# Fitting a helical minibinder to a Fido domain protein

The site on this Fido domain-containing protein from Latilactobacillus fuchuensis posed a problem of mixed chemistry. Its helices presented aliphatic and aromatic side chains, bordered by loops and by charged and amide groups. A binder had to cover the greasy surface without stranding polar groups away from water.

Target sequence: MTQENQTVQLVFPEKLKFVVEVADTTLFDEPQYPTMASKAGILFIKIIKGHIFSDGNKRTAVATMSIFLNMNHYQLTFTQSELTEFAIQVAKTDNAQLDYQQIYTIIENHLAPLNK

Starting minibinder, 75 residues: MSSSSLKIAILIAAILLEFFDPEDDEEKLNEYIQEAVELARSNNKEKIIKFLKEIEKEAPEEGKPVIEALIKLVQ

In silico complex, binder last:
Amino acid sequence: MTQENQTVQLVFPEKLKFVVEVADTTLFDEPQYPTMASKAGILFIKIIKGHIFSDGNKRTAVATMSIFLNMNHYQLTFTQSELTEFAIQVAKTDNAQLDYQQIYTIIENHLAPLNK
Amino acid sequence: MSSSSLKIAILIAAILLEFFDPEDDEEKLNEYIQEAVELARSNNKEKIIKFLKEIEKEAPEEGKPVIEALIKLVQ
């Protein structure tokens, strides 16, 4: 197969668009991520586990989750070290063993209203 | 704020983090991220596209197709 930059571009835009859209997923008109914590969590998981970027997937996932929550009037209450360790643990866990509900619960327990 | 504008802000932040070296340009990177958040809150497509085109000029060549895809998503 000839190397085509267009082939790489097509794969990347589809993966990125999917990740951006995942939090608003519905099945039979039922939201699959109905809480703020679940929306933030699935974005975080998909960025870390999706390997969308060559490097910085954990850092990108943290920034994306934080920005998403802030725009929805929440902030994370993790310390920086807690948030870093949380991202590392998700990244190290095999996909088949991820406990999505536990991840959402951890995020929910670290939400507070945005101060500003 | 619309869901689409929020998603665009997230994509801009992700692209900035991937294509800029935070060691050399950390303050500049933080400024770009903050500007992207404010632009997404404005929901002004023309300003968002202008910002993306400015980032594209500074991006390494491997990043330009990603930014072009993002511009198409905004349009």

All structures and effects on binding here were computed, so they are plausible estimates and not measurements.

At the start, the binder's first helix laid Leu6, Ile10, Leu11, Ala14 and Leu17 across the site, with helices 2 and 4 contributing at the sides. Each variant was made from the best design at that point, called the parent. Target residues are labelled as such below, and the rest belong to the binder.

## Val37→Ala, Glu38→Ser and Val66→Tyr

The variant with Val37→Ala, Glu38→Ser and Val66→Tyr had higher predicted affinity than the starting design and became the parent. On helix 4, the larger Tyr66 kept valine's contact with target Phe12 and also reached target Pro13, a good partner for an aromatic ring. On helix 2, position 37 moved from target Ile67 to target Asn70, while position 38 stayed clear of the target. The whole binder shifted too, so no single replacement could be credited.

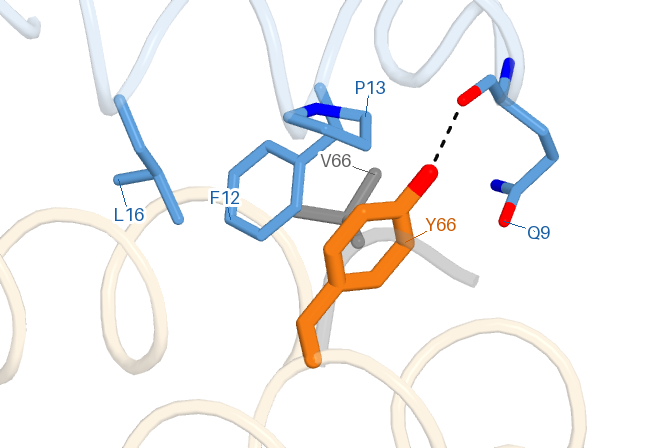
Val66→Tyr, with the old side chain gray, the new one orange, and target Gln9, Phe12, Pro13 and Leu16 blue. Only one of the repeated predictions is pictured each time, with dashes for its possible hydrogen bonds; some don't hold up in repeat predictions, and the text doesn't count them.

## Ile10→Leu and Ala13→Gly

Ile10→Leu with Ala13→Gly seemed to hurt predicted binding, and the parent stood. In a shifted pose, Leu10 kept target Thr64 but exchanged target Val19 for target Val20 and Leu43. Ala13 had rested on target Ile67, which glycine only grazed. Losing that methyl group may have cost both packing and helix stability.

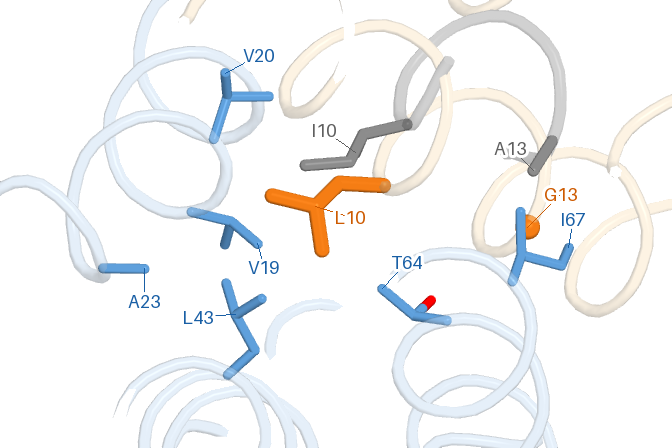
Ile10→Leu and Ala13→Gly among target Val19, Val20, Leu43, Thr64 and Ile67.

## Ala14→Phe and Lys53→Glu

With Ala14→Phe and Lys53→Glu, affinity was expected to increase, and both were carried forward. Ala14 had touched target Leu16, whereas the new ring reached target Phe12 and Phe53 as the binder resettled. Position 53, on helix 3, made no lasting contact in either form. Added aromatic packing was therefore the likelier explanation, although it was not tested alone.

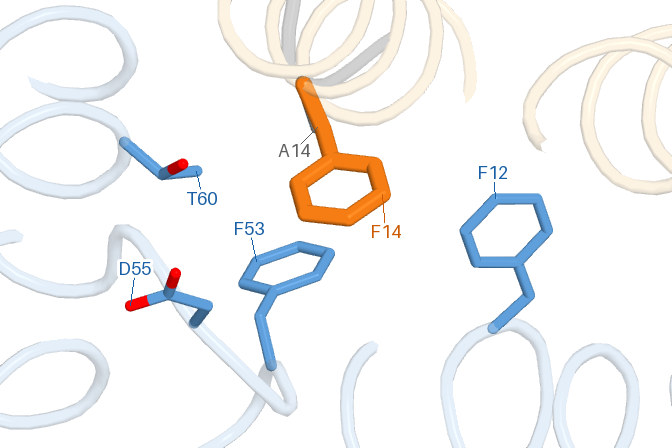
Ala14→Phe near target Phe12, Phe53, Asp55 and Thr60, with the old binder laid onto the new pose.

## Leu6→Phe and Leu11→Glu

The predicted effect of Leu6→Phe and Leu11→Glu on binding was favorable, and both entered the parent. Phe6 kept target Phe68 and traded target Val20 and Leu43 for target Val19, Ala23 and Ile67, a nonpolar patch suited to a broad ring. Glu11 kept target Leu16 and left target Phe12 and Phe53 for target Leu10, presumably packing through its methylenes. The pose moved again, taking Glu18 away from the like charge of target Asp55, which may also have helped.

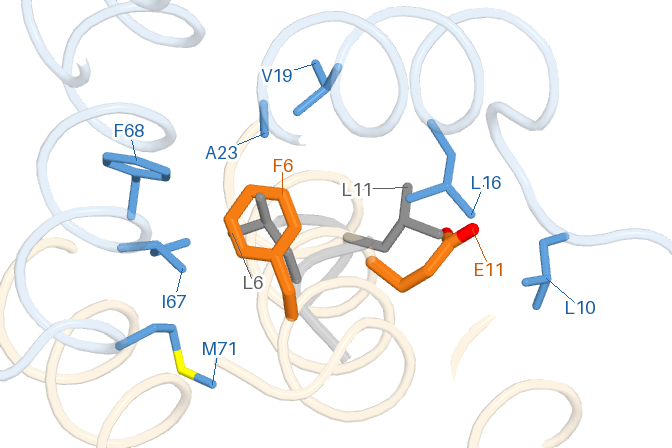
Leu6→Phe and Leu11→Glu with target Leu10, Leu16, Val19, Ala23, Ile67 and Phe68.

## Glu11→Phe and Glu18→Asp

The predicted affinity of the Glu11→Phe, Glu18→Asp variant decreased, and it was set aside. Phe11 stayed on target Leu16 and replaced target Leu10 with target Val8 and Phe12. Asp18 gave up glutamate's packing against target Phe12 for a salt bridge to target Lys15. These contacts looked reasonable and did not readily explain the result, though Phe6 lost target Val19 and Lys7 lost target Leu16.

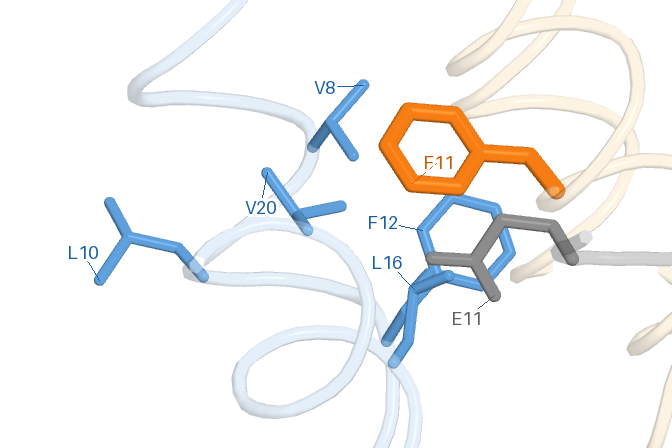
Glu11→Phe beside target Val8, Leu10, Phe12 and Leu16.

## Phe14→Tyr and Ala59→Val

The variant with Phe14→Tyr and Ala59→Val had a predicted affinity similar to that of the parent, which was retained. Phe14 had lain against target Phe12, Lys15 and Leu16. Tyrosine instead met target Val19 and Thr60 and hydrogen-bonded to target Thr64, perhaps an even trade once its hydroxyl had shed water. Loop position 59 remained off the interface.

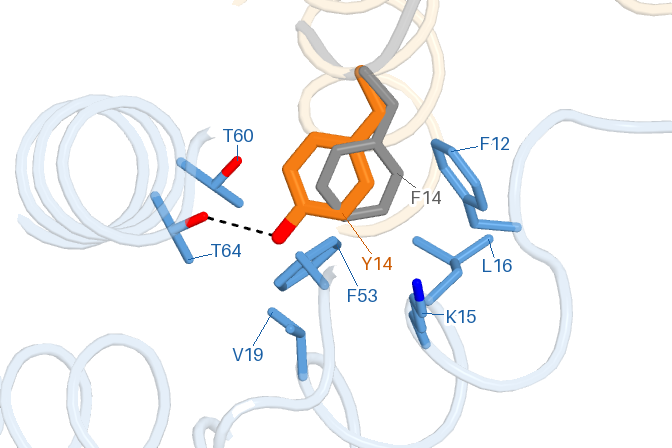
Phe14→Tyr with target Phe12, Lys15, Leu16, Val19, Thr60 and Thr64.

## Leu17→Gln, Arg41→Lys and Tyr66→Arg

Together, Leu17→Gln, Arg41→Lys and Tyr66→Arg seemed to hurt predicted binding severely, and none was kept. The variant could not be placed reliably, leaving only the parent's contacts as clues. Leu17 had leaned on target Arg59 and Tyr66 on target Val11. Arg41 had hydrogen-bonded to target Asn70, including its backbone, while lying against target Met71 and His73. Lysine would struggle to reproduce that guanidinium network, but any of the replacements might have been responsible.

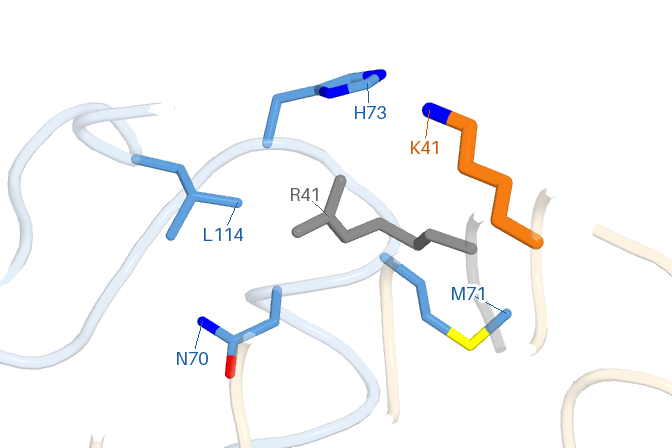
Arg41→Lys with target Asn70, Met71, His73 and Leu114.

## Ile10→Leu and Ala40→Val

With Ile10→Leu and Ala40→Val, affinity was expected to stay about level, so the parent remained. Leu10 preserved contact with target Leu16, Val19 and Thr64 but lost target Ile67, while Val40 settled onto target Met71, which alanine had only brushed. Leucine's tolerance here cast suspicion on Gly13 in the earlier pairing, although the parent had changed since.

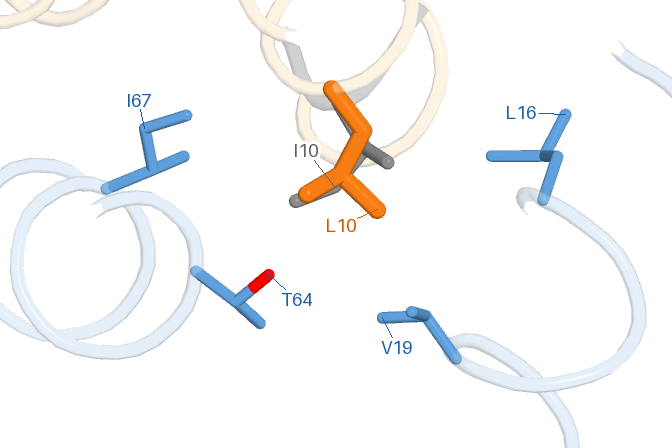
Ile10→Leu among target Leu16, Val19, Thr64 and Ile67.

## Ile10→Asp and Ile33→Met

The modelled effect of Ile10→Asp and Ile33→Met on binding was strongly detrimental, and the pair was dropped. No dependable pose emerged. Ile10 had nestled among target Leu16, Val19, Thr64 and Ile67, and Ile33 against target Ala63 and Ile67. Methionine remained hydrophobic, so the cost of burying aspartate's charge in a greasy pocket was the more probable cause.

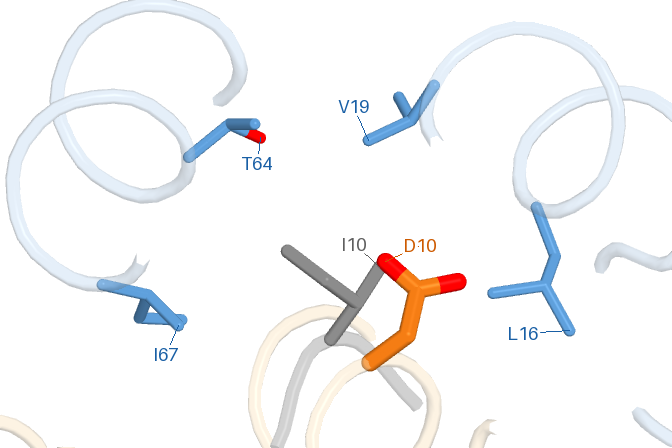
Ile10→Asp among target Leu16, Val19, Thr64 and Ile67, with the variant laid onto the parent's pose.

## Met1→Trp and Lys7→Leu

The computed affinity of the Met1→Trp, Lys7→Leu variant decreased, leaving the parent in place. At the N-terminus, Trp1 kept methionine's contacts with target Phe68 and Met71 and added packing and a hydrogen bond to target Asn72. Leu7 touched target Leu16 and Val20, just as lysine had. The contacts did not account for the decline.

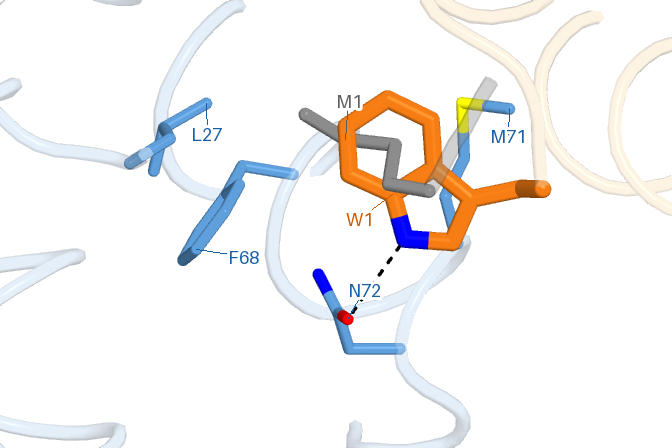
Met1→Trp near target Leu27, Phe68, Met71 and Asn72.

## Ala9→Arg and Leu17→Thr

The variant with Ala9→Arg and Leu17→Thr had far lower predicted affinity than the parent and was discarded. Its position on the target was uncertain. Ala9 had just reached target Ile67, where arginine might have been crowded. Threonine, shorter and less comfortable in a helix, may have forfeited Leu17's packing against target Arg59. Both polar replacements of Leu17 thus accompanied large losses, though neither came alone.

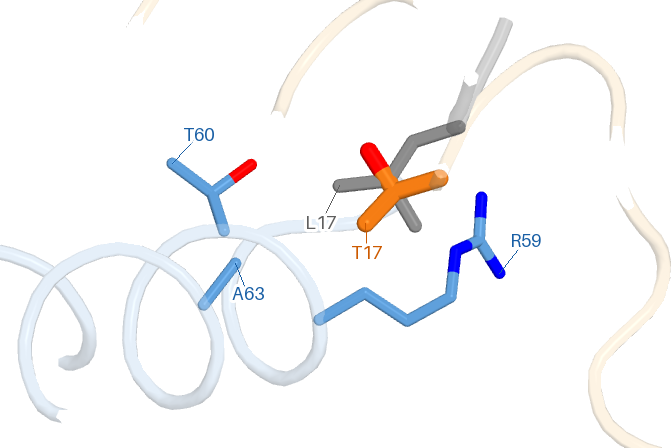
Leu17→Thr beside target Arg59, Thr60 and Ala63.

## Ser5→Lys and Asn30→Met

Ser5→Lys with Asn30→Met seemed to help predicted binding, and this variant became the parent. The long Lys5 side chain lay against target Met71, which serine had scarcely reached. On helix 2, Met30 exchanged asparagine's hydrogen bond to target Gln80 for packing against target Val62, and Ser38 gained a hydrogen bond to target Asn70. Wider nonpolar coverage plausibly contributed, through either replacement or both.

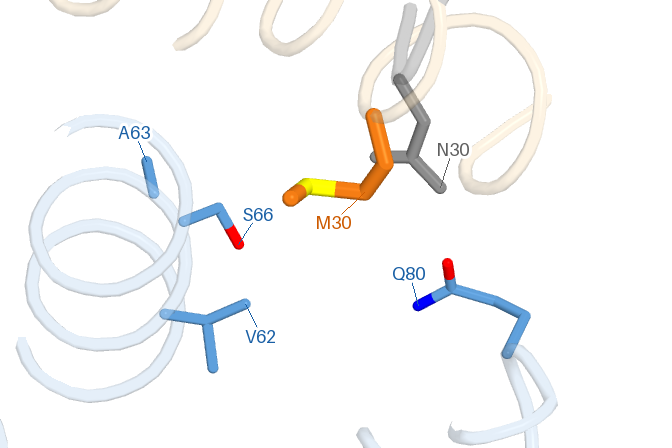
Asn30→Met with target Val62, Ala63, Ser66 and Gln80.

## Ser3→Arg and Ile48→Ala

With Ser3→Arg and Ile48→Ala, affinity was expected to fall sharply, and neither was retained. Ser3 had lacked a steady partner, whereas Arg3 formed a salt bridge with target Asp24 and touched target Phe28. Position 48, on helix 3, stayed off the interface, yet Met30 lost target Val62 and Ser38 its bond to target Asn70. Trimming Ile48 may have loosened the binder's own fold.

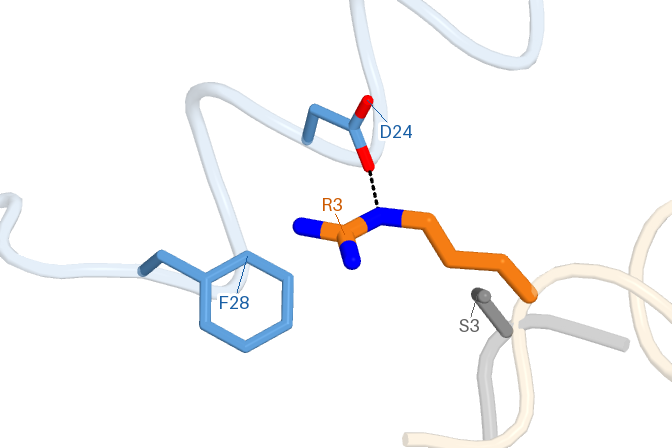
Ser3→Arg with target Asp24 and Phe28.

## Phe14→Tyr and Glu18→Asp

The predicted effect of Phe14→Tyr and Glu18→Asp on binding was highly detrimental, so the parent stood. Tyr14 again hydrogen-bonded to target Thr64, gaining target Phe12 and Thr60 but losing target Leu16. The shorter Asp18 kept target Phe12 and lost target Val11, while Ala9, Met30 and Ser38 also shed contacts. Tyrosine had been tolerated earlier, which made aspartate the stronger suspect.

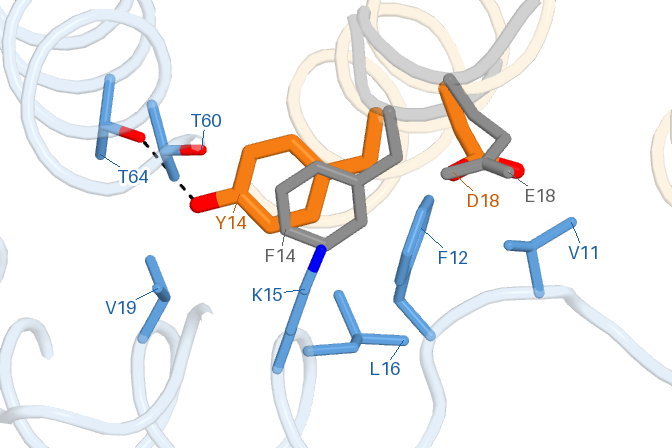
Phe14→Tyr and Glu18→Asp with target Val11, Phe12, Lys15, Leu16, Thr60 and Thr64.

## Met1→Asn and Glu18→Leu

The modelled affinity of the Met1→Asn, Glu18→Leu variant decreased greatly, and it was not carried forward. Asn1 lost methionine's hold on target Met71. Leu18 retained target Phe12 but not target Val11, and Ser38's bond to target Asn70 disappeared. Position 18 may have needed glutamate's reach and polar tip, although the change at the terminus confounded that reading.

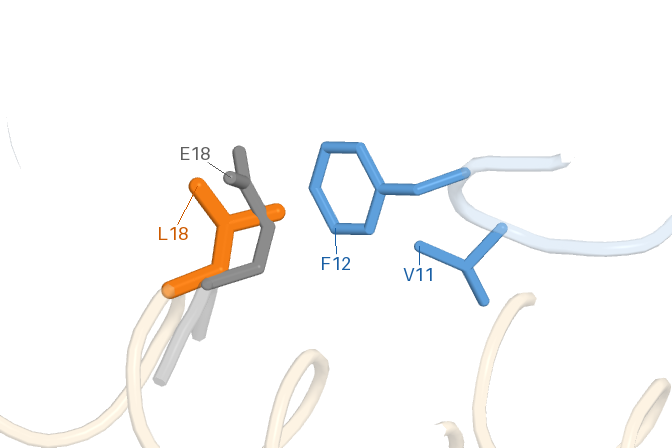
Glu18→Leu beside target Val11 and Phe12.

## Gln34→Leu, Ile48→Ala and Leu73→Lys

The variant with Gln34→Leu, Ile48→Ala and Leu73→Lys had lower predicted affinity than the parent and was set aside. Leu34 sat more firmly on target Ser66 than glutamine had, while Lys73 lost leucine's faint contact with target Val8. Ala48 again had no target partner, and Met30 and Ser38 again lost theirs, consistent with Ile48 supporting helix 2 from within the binder.

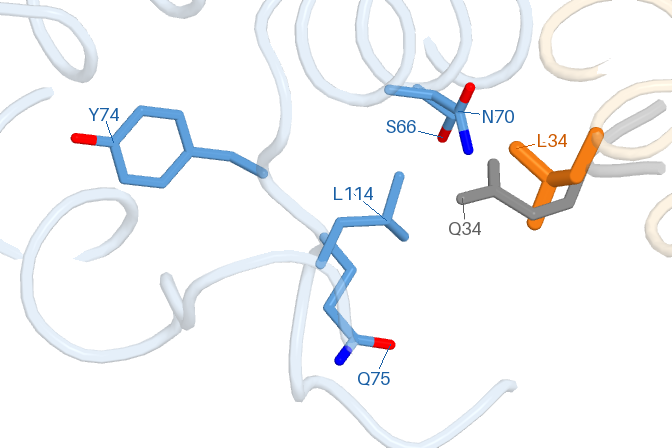
Gln34→Leu near target Ser66, Asn70, Tyr74 and Gln75.

## Phe6→Tyr, Glu18→Gln and Lys72→Val

Phe6→Tyr, Glu18→Gln and Lys72→Val together seemed to hurt predicted binding badly and were not kept. The complex could not be modelled with confidence. In the parent, Phe6 had sat among target Val19, Ala23, Ile67 and Phe68, whose side chains offered a hydroxyl no partner. Glu18 had touched target Val11 and Phe12, and Lys72 had touched target Asn5, so a buried hydroxyl was only one possible cause.

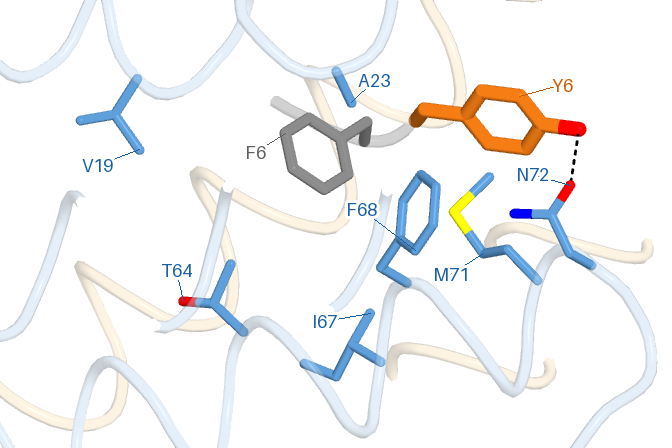
Phe6→Tyr among target Val19, Ala23, Ile67 and Phe68.

## What this target wants from a binder

The best design was the parent established by Ser5→Lys and Asn30→Met, which also carried Leu6→Phe, Leu11→Glu, Ala14→Phe, Val37→Ala, Glu38→Ser, Lys53→Glu and Val66→Tyr. Its predicted binding was far better than at the start, and its interface was modelled confidently.

Final sequence: MSSSKFKIAIEIAFILLEFFDPEDDEEKLMEYIQEAASLARSNNKEKIIKFLEEIEKEAPEEGKPYIEALIKLVQ

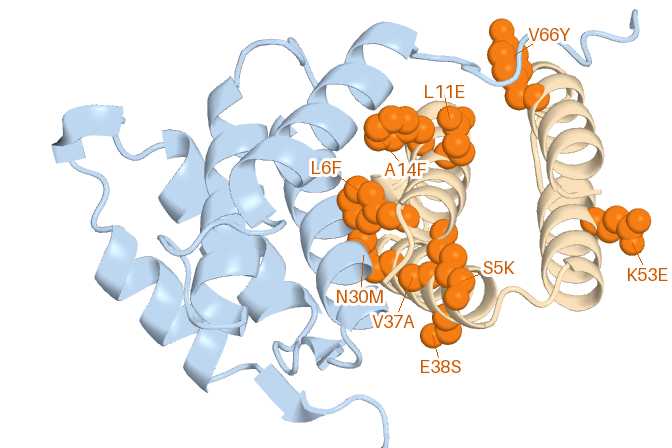
The final complex, with the target pale blue, the binder pale orange and side chains that differ from the start as orange spheres.

The predictions favored a hydrophobic stripe on helix 1: phenylalanine at 6, an aliphatic residue at 10 and an aromatic ring at 14, together covering target Leu16, Val19, Ala23, Thr64, Ile67 and Phe68. Beside it, they favored Leu17 against target Arg59, with Glu11, Glu18 and Tyr66 along the target's Leu10 to Phe12 loop. On helix 2, the preferred arrangement put Met30, Ile33 and Ala37 over target Val62, Ala63 and Ile67, while Ser38 and Arg41 hydrogen-bonded to target Asn70. The long side chains of Met1 and Lys5 covered target Met71.

The predictions disfavored variants with a charge at 10, a hydroxyl on the ring at 6, glycine at 13, polar residues at 17, any tested substitute for Glu18, or a truncated Ile48. Because replacements always came in groups, each of these assignments remained an inference. New salt bridges and hydrogen bonds often brought no predicted gain, and the designs that fared best extended the packing while keeping the hydrophobic center intact.